# Side-chain replacements in a nanobody against a TfoX N-terminal domain protein

The site on this TfoX N-terminal domain-containing protein, from a Candidatus Rokubacteria bacterium, poses a mixed chemical problem. Its strands and loops intersperse aromatic, aliphatic and methionine side chains with arginine and lysine, so a binder must contend with both nonpolar surface and positive charge. All structures and changes in binding described here are computational predictions, not experimental observations.

Target sequence: MPAGAGVKWPPAPAALVRRFALATGRLRGVEARKMFGYPAVFVNGNMIAGLVRDRMAIRLAAGDRERFLVLPGATPFIAMKGRVMKQWAVVPPAMLKSPAQLGRWLTRALAHGRSLAPKPVRRSRAK

Starting nanobody: QVQLVESGGGLVQPGRSLRLSCAASGYISDIVIMAWYRQAPGKQRELVASIFDDGITGYADSVKGRFTISRDNGKNTVYLQMNSLKPEDTAVYYCNVWPDDYWGQGTQVTVSS

Structure prediction before any mutation:
Amino acid sequence: MPAGAGVKWPPAPAALVRRFALATGRLRGVEARKMFGYPAVFVNGNMIAGLVRDRMAIRLAAGDRERFLVLPGATPFIAMKGRVMKQWAVVPPAMLKSPAQLGRWLTRALAHGRSLAPKPVRRSRAK
Amino acid sequence: QVQLVESGGGLVQPGRSLRLSCAASGYISDIVIMAWYRQAPGKQRELVASIFDDGITGYADSVKGRFTISRDNGKNTVYLQMNSLKPEDTAVYYCNVWPDDYWGQGTQVTVSS
């Protein structure tokens, strides 16, 4: 079923979705979800990586993020009003083509996610 | 660390309107997408409406033309204007944000005569 036919928010490019799934599928102890139709992975209720439109975002500890951002094509994740989102960076296109490099950074993202305070799991209750 | 507070639900007659609010507090400057979901008893939670940080919106087919999502950029608050309510809109309405997947307690909307 095509969700959102005629809506203004397009799905992520199929190639990006495939590369994301392959890279994150090698991680252990993560929960895969979709948020607003985009794939994302979580540990203990905290997102560590996800897609938004045509970008892949990755969540890193401060030191790792600093080193990540000096890589060619890596950029800060910028939100509304131009605010730089702390802990987040955008994966450069070249890295999407390098499974080993992307995998190493995702392992760092997973370690960071595990260091964060767990979030409660929320469920609908039939009662 | 974002805390979400939904409000504005209630019991209304078919054809009437409600306006839901979702206020994000804590570290409120990092919200990229805000969205409303709903869950009726015995049904799966479904995406109702979403709004991106650049103002682009999307709606489920079942509410398009009746519901309007909007935001107050100065307050990190999202609204859902629900017009022409139908019994099928009866559900608990939750707001959710990207990238941090927080859910509040939700706000109950009941549409019945």
């Amino acid at each position: 079923m095509p969700a959102g036919a005629g809506v203004k928010w397009p799905p992520a490019p199929a190639a990006l979705v495939r590369r994301f799934a392959l890279a994150t599928g090698r991680l252990r102890g993560v929960e895969a979800r979709k948020m607003f139709g985009y794939p994302a992975v979580f540990v203990n209720g905290n997102m560590i990586a996800g897609l938004v439109r045509d970008r892949m975002a990755i969540r890193l500890a401060a030191g790792d993020r600093e080193r990540f951002l000096v890589l060619p094509g890596a950029t800060p994740f910028i939100a509304m009003k131009g605010r730089v989102m702390k802990q987040w960076a955008v994966v450069p296109p070249a890295m999407l083509k390098s499974p080993a490099q992307l995998g190493r950074w995702l392992t760092r993202a997973l370690a960071h996610g595990r260091s964060l305070a767990p979030k409660p799991v929320r469920r609908s209750r039939a009662k | 660390q974002v805390q979400l507070v939904e409000s504005g639900g209630g019991l209304v007659q078919p054809g009437r309107s409600l306006r839901l609010s979702c206020a994000a507090s804590g570290y409120i400057s990092d919200i990229v997408i805000m969205a409303w979901y709903r869950q009726a008893p015995g049904k799966q939670r479904e995406l109702v409406a979403s709004i991106f940080d650049d103002g682009i919106t999307g709606y489920a087919d079942s509410v398009k033309g009746r519901f309007t999502i909007s935001r107050d950029n100065g307050k990190n608050t999202v609204y859902l204007q629900m017009n022409s309510l139908k019994p099928e809109d009866t559900a608990v309405y939750y707001c959710n944000v990207w990238p941090d997947d927080y859910w509040g307690q939700g706000t109950q909307v009941t549409v019945s005569s």

Numbering is sequential along each chain and follows no antibody scheme. Each step makes replacements in the nanobody and is compared with the parent sequence, the best design up to that point. The starting nanobody has no reliably modelled binding position.

## 1. Asn96 to Trp

Replacing Asn96 with Trp in CDR3 is predicted to be deleterious. Neither version docks convincingly, so contacts cannot explain the difference.

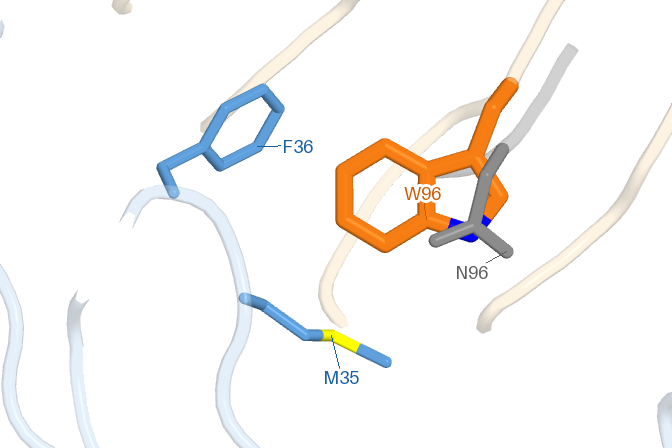
Asn96 to Trp near target Met35 and Phe36, with the old side chain gray, the new one orange and target residues blue. Throughout, dashed lines are the polar contacts of just the one model drawn; only those that persist from model to model count as bonds in the text.

## 2. Ile31 to Leu and Ser50 to Asp

Together, Ile31 to Leu in CDR1 and Ser50 to Asp in CDR2 are predicted to be deleterious. The binding position remains uncertain, and the starting sequence stays the parent.

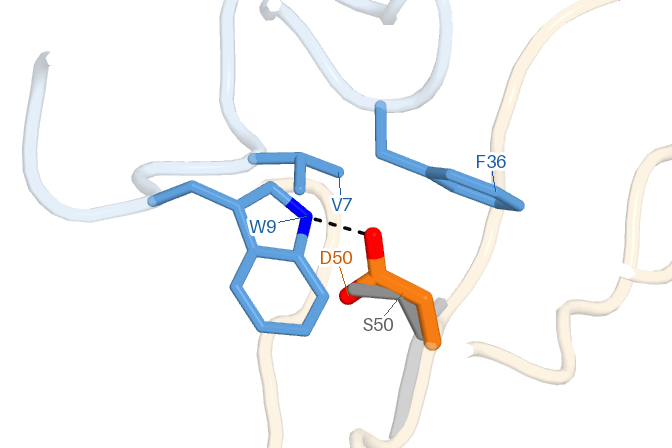
Ser50 to Asp near target Val7, Trp9 and Phe36.

## 3. Asp53 to Trp

Asp53 to Trp in CDR2 is predicted to be beneficial. The nanobody now adopts a defined position, with Trp53 against target Val52, Arg53, Arg55, Ala79 and Met80. A broad indole can cover both nonpolar residues and the hydrocarbon stems of arginines, which may provide an anchor that Asp could not. Trp53 enters the parent sequence.

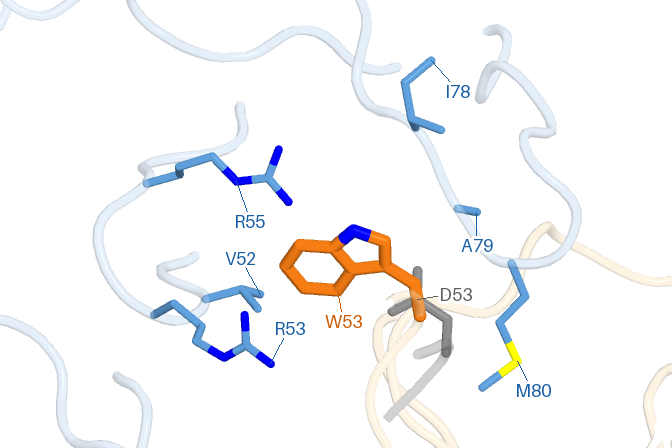
Asp53 to Trp with target Val52, Arg53, Arg55, Ile78, Ala79 and Met80.

## 4. Ser50 to Glu

The predicted effect of Ser50 to Glu is deleterious. Ser50 touches and hydrogen-bonds to target Trp9, whereas Glu only touches it. Nanobody Asp101 also loses its salt bridge to target Arg122. A longer, charged side chain probably fits poorly beside the Trp9 ring.

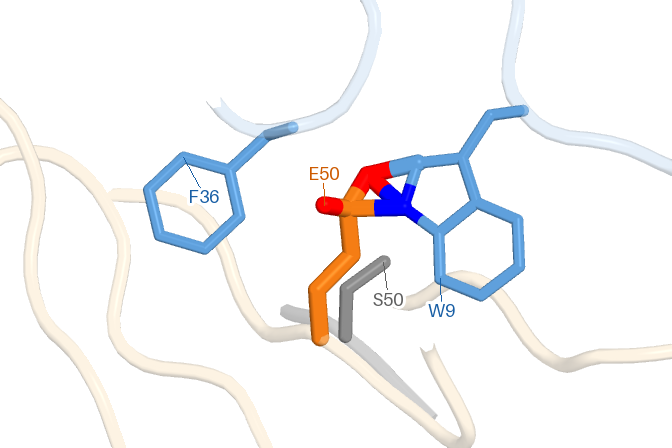
Ser50 to Glu beside target Trp9 and Phe36.

## 5. Asn96 to Thr and Pro99 to Ala

Combining Asn96 to Thr with Pro99 to Ala in CDR3 gives a deleterious prediction. Thr96 preserves the contact with target Phe36, but Ala99 only grazes target Met47, Met85 and Trp88, against which the proline ring rests. Thinner packing is a plausible cause, although neither replacement is isolated.

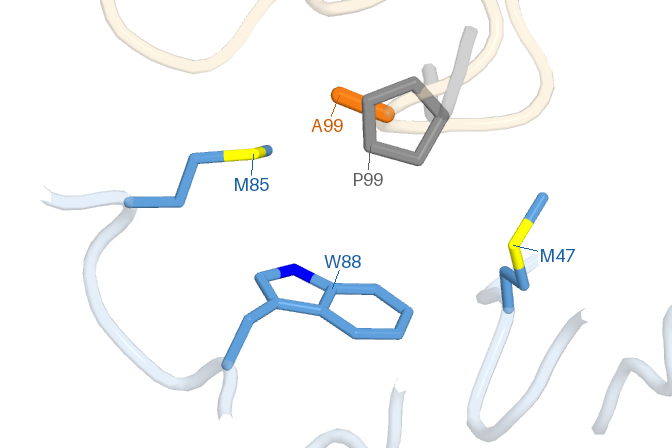
Pro99 to Ala facing target Met47, Met85 and Trp88.

## 6. Ser29 to Asp and Asp30 to Asn

Ser29 to Asp and Asp30 to Asn, both in CDR1, are jointly predicted to be beneficial. Ser29 has no persistent partner, while Asp29 forms a salt bridge with target Arg83. Asn30 keeps the contact with target Met85, although nanobody Asp100 loses a salt bridge to target Lys119. The pair effectively moves a negative charge from beside a methionine to beside an arginine, which may explain the gain. Both replacements are carried forward.

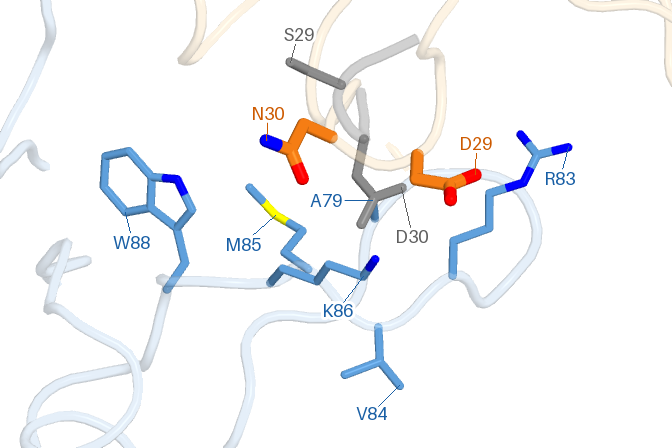
Ser29 to Asp and Asp30 to Asn near target Ala79, Arg83, Val84, Met85, Lys86 and Trp88.

## 7. Ile33 to Leu and Ile56 to Ser

Ile33 to Leu in CDR1 with Ile56 to Ser in CDR2 is predicted to be deleterious. Leu33 still meets target Phe36 and Val52, while position 56 trades packing against target Arg53 for a hydrogen bond. That bond apparently fails to offset the other changes, including lost contact between nanobody Trp53 and target Ala79.

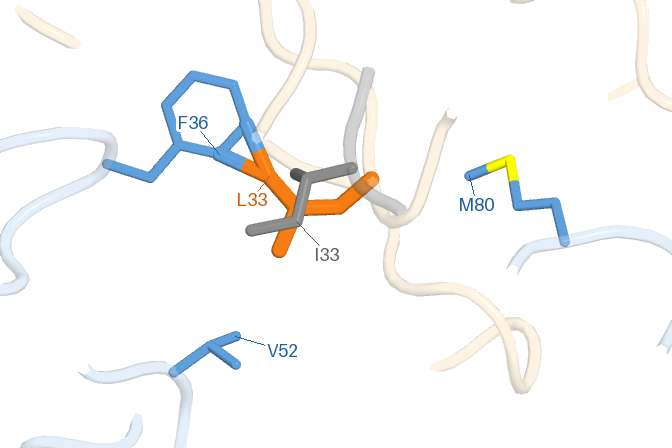
Ile33 to Leu among target Phe36, Val52 and Met80.

## 8. Phe52 to Met

In CDR2, Phe52 to Met is predicted to be deleterious. The phenyl ring spans target Trp9, Tyr38, Val52 and Arg53, whereas Met reaches only Trp9 and Arg53. A flexible chain seems to fill this partly aromatic surface less well than a flat ring.

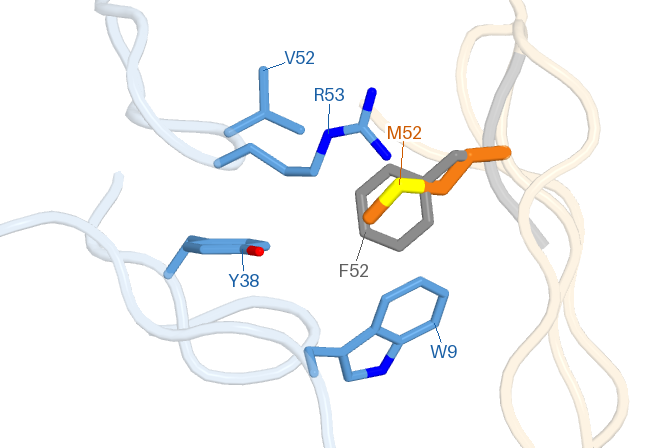
Phe52 to Met with target Trp9, Tyr38, Val52 and Arg53.

## 9. Ile31 to Thr

A deleterious effect is predicted for Ile31 to Thr. Ile31 lies against target Met80, and their backbones share a hydrogen bond. Thr loses that bond and only brushes target Ala79 and Met80, suggesting that the Ile side chain helps hold the backbones together.

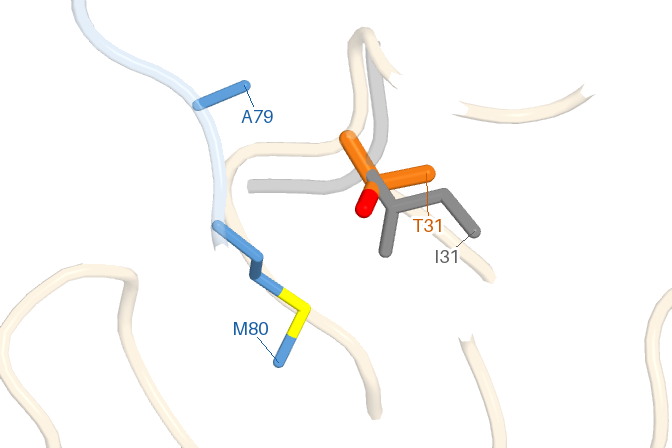
Ile31 to Thr beside target Ala79 and Met80.

## 10. Ile31 to Gln and Thr57 to Tyr

Ile31 to Gln with Thr57 to Tyr in CDR2 is predicted to be strongly deleterious. The complex no longer has a dependable modelled arrangement. Since Thr57 has no stable target contact, losing the hold of Ile31 on target Met80 is a likely cause, but Tyr57 may contribute.

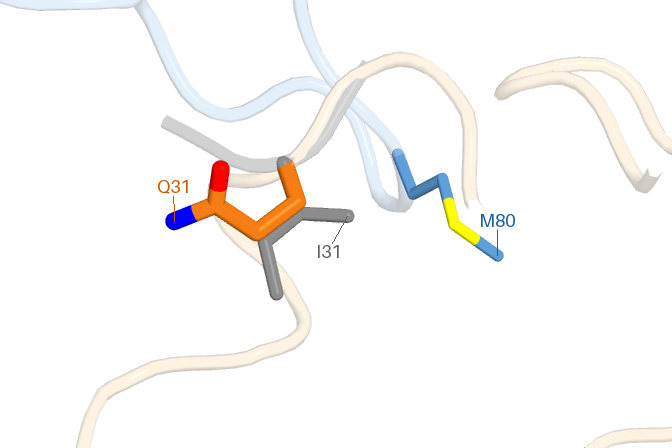
Ile31 to Gln near target Met80.

## 11. Phe52 to Tyr and Pro99 to Lys

For Phe52 to Tyr with Pro99 to Lys, the prediction is deleterious. Tyr52 hydrogen-bonds to target Tyr38 and still touches Arg53, but no longer packs against Trp9, Tyr38 or Val52. Lys99 keeps the proline's partners, target Met47, Met85 and Trp88, while bringing a charge to that nonpolar patch. Either change could be responsible.

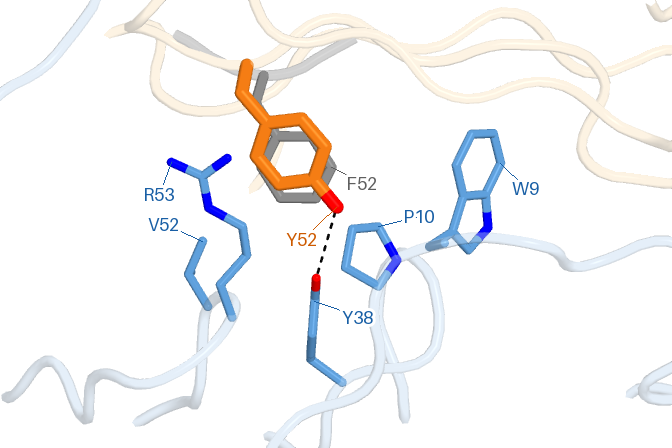
Phe52 to Tyr with target Trp9, Pro10, Tyr38, Val52 and Arg53.

## 12. Ser50 to Gly

Ser50 to Gly is predicted to be strongly beneficial. Gly gives up the hydrogen bond to target Trp9 and scarcely touches it. However, nanobody Ile33 now packs against Trp9, and nanobody Tyr59 gains a backbone hydrogen bond with target Val7. Removing the side chain probably lets the target's N-terminal loop settle closer, consistent with the poorer results for Glu and for the pair containing Asp. Gly50 joins the parent sequence.

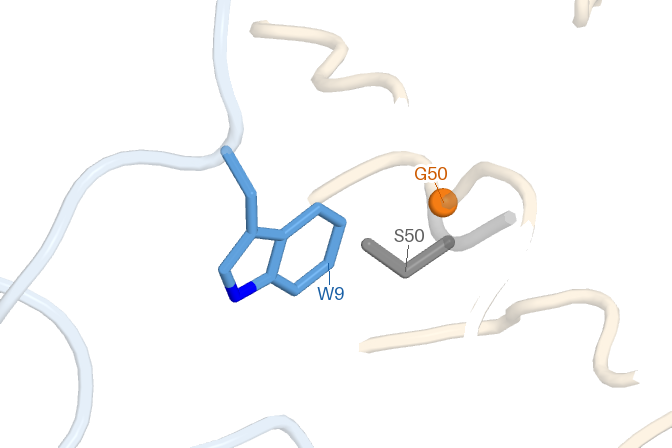
Ser50 to Gly beside target Trp9.

## 13. Val32 to Gly and Tyr102 to Trp

Val32 to Gly in CDR1 and Tyr102 to Trp in CDR3 are together predicted to be strongly deleterious. Val32 nestles against target Phe77, Ala79 and Met85, whereas Gly makes only glancing contact with Met80 and Met85. Position 102 shifts from target Lys119 to Pro120. A gap at position 32 could explain the loss, though the effects are not separated.

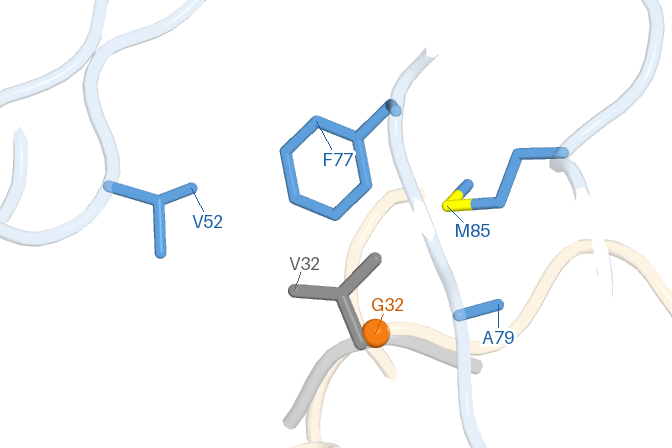
Val32 to Gly among target Val52, Phe77, Ala79 and Met85.

## 14. Trp98 to Glu

The prediction for Trp98 to Glu in CDR3 is strongly deleterious. Trp98 contacts target Met35, Phe36, Met47, Gly50, Val52 and Phe77. Of these, Glu retains only Met35 and Phe36, and the nanobody shifts position. New salt bridges to target Arg33 and Arg122 appear unable to replace the indole's extensive nonpolar packing.

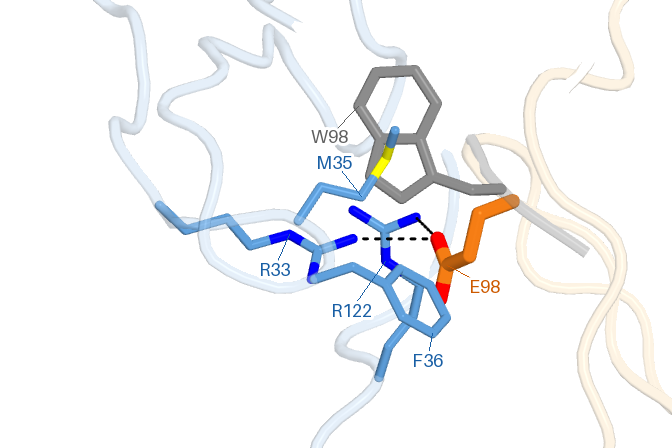
Trp98 to Glu with target Arg33, Met35, Phe36 and Arg122, the old binder superimposed on the new pose.

## 15. Tyr27 to Leu and Asp100 to Glu

Pairing Tyr27 to Leu in CDR1 with Asp100 to Glu in CDR3 is predicted to be deleterious. Position 27 loses a faint contact with target Lys86, and position 100 exchanges a backbone hydrogen bond to target Lys119 for a salt bridge. These modest changes do not clearly explain the result.

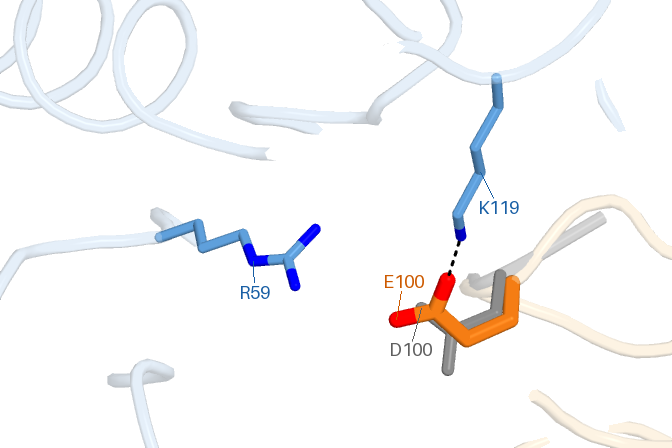
Asp100 to Glu near target Arg59 and Lys119.

## 16. Tyr102 to Lys

Tyr102 to Lys is predicted to be essentially neutral. The contact with target Lys119 disappears, while nanobody Ile33 gains one with target Tyr38. The Tyr102 ring therefore seems dispensable, but with no clear gain the parent sequence is retained.

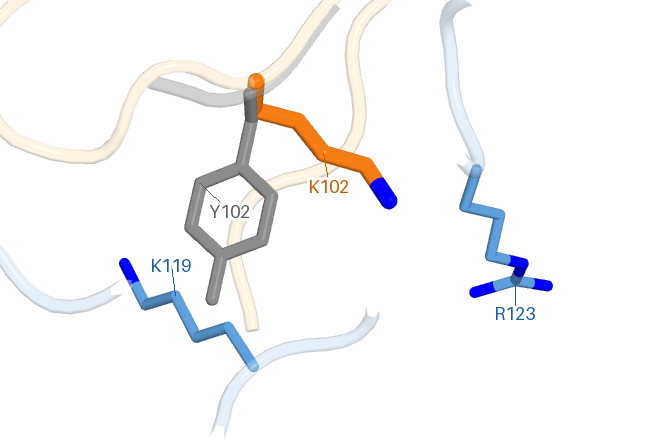
Tyr102 to Lys near target Lys119 and Arg123.

## 17. Met34 to Thr and Phe52 to Met

Met34 to Thr in CDR1, combined with Phe52 to Met, is predicted to be deleterious. Thr34 loses contact with target Met80, as does nanobody Ile31, including its backbone hydrogen bond. Met52 keeps target Trp9, Tyr38 and Arg53 but loses Pro10 and Val52. Met52 alone is already unfavorable in step 8, so the share due to Thr34 is uncertain.

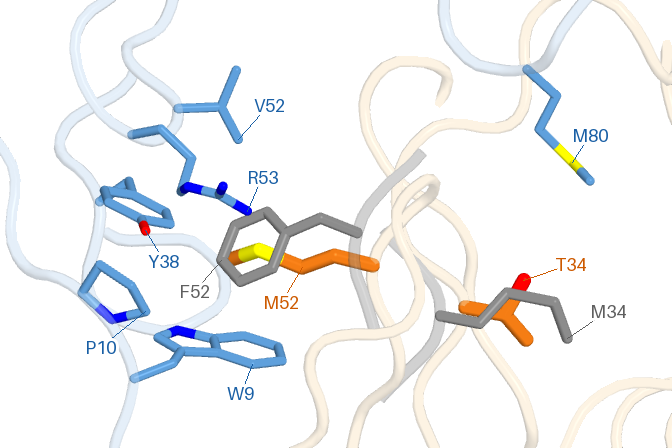
Met34 to Thr and Phe52 to Met with target Trp9, Pro10, Tyr38, Val52, Arg53 and Met80.

## 18. Val32 to Phe

A strongly deleterious effect is predicted for Val32 to Phe. The ring reaches additional target residues, Met47, Val52, Ala57 and Trp88, but the nanobody moves. Its Asp29 loses contact with target Arg83, and its Ile31 loses the backbone bond to target Met80. Together with the Gly variant, this suggests a space suited to a side chain about the size of Val.

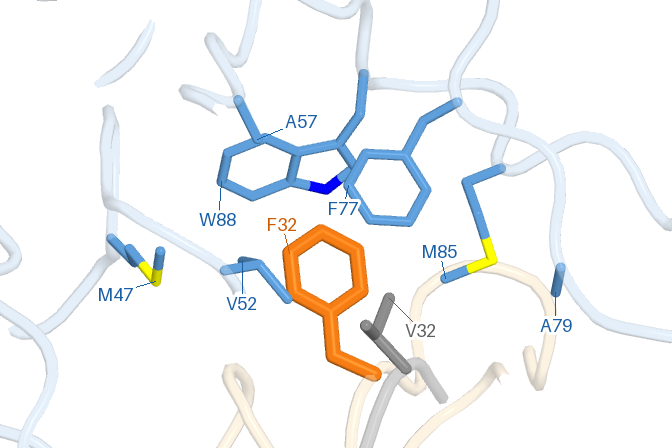
Val32 to Phe among target Met47, Val52, Ala57, Phe77, Ala79, Met85 and Trp88.

## 19. Ile33 to Phe

Ile33 to Phe is predicted to be strongly deleterious. Phe keeps target Phe36 and Val52 but loses Trp9. The backbone bond from nanobody Tyr59 to target Val7 also disappears, as does the contact of nanobody Lys64 with target Gly6. The larger ring may disturb the close approach of the N-terminal loop seen with Gly50.

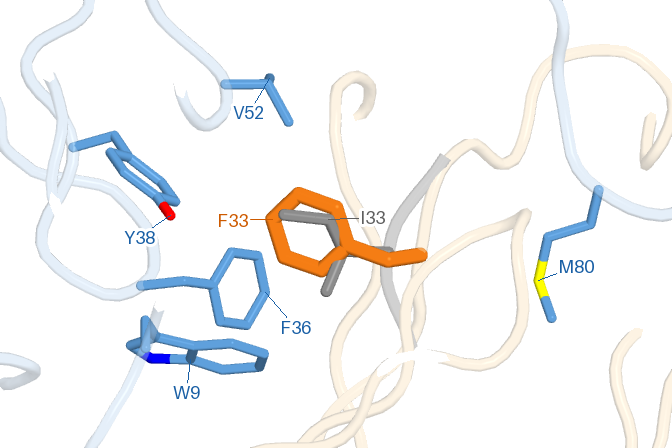
Ile33 to Phe with target Trp9, Phe36, Tyr38, Val52 and Met80.

## What the target asks of a binder

The best design carries Ser29 to Asp, Asp30 to Asn, Ser50 to Gly and Asp53 to Trp. It has a confidently modelled interface and is predicted to bind far better than the starting nanobody.

Final nanobody: QVQLVESGGGLVQPGRSLRLSCAASGYIDNIVIMAWYRQAPGKQRELVAGIFWDGITGYADSVKGRFTISRDNGKNTVYLQMNSLKPEDTAVYYCNVWPDDYWGQGTQVTVSS

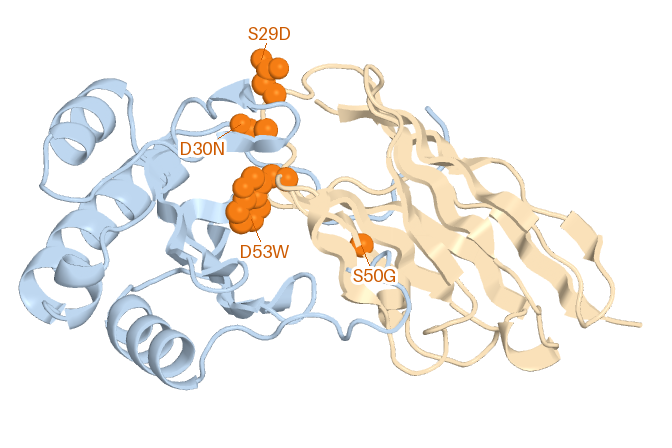
The final complex, with the target pale blue, the binder pale orange and side chains that differ from the start as orange spheres.

The predictions favor a closely fitted nonpolar core. Large aromatic side chains suit three nanobody positions: Trp98 over the target surface around Met35, Phe36 and Phe77, Phe52 beside target Trp9 and Tyr38, and Trp53 between the target's arginines and Met80. In CDR1, the branched aliphatic residues Ile31, Val32 and Ile33 are preferred, with Ile31 supporting a backbone bond to target Met80. Position 50 does best with Gly, apparently leaving room for target Trp9 and its loop.

With weaker evidence from paired replacements, the predictions also favor Pro99 against target Met47, Met85 and Trp88, and an acid at position 29 facing target Arg83, alongside a neutral Asn30. They argue against aromatic bulk at positions 32 and 33, acids at position 50, and trading nonpolar packing for new hydrogen bonds or salt bridges.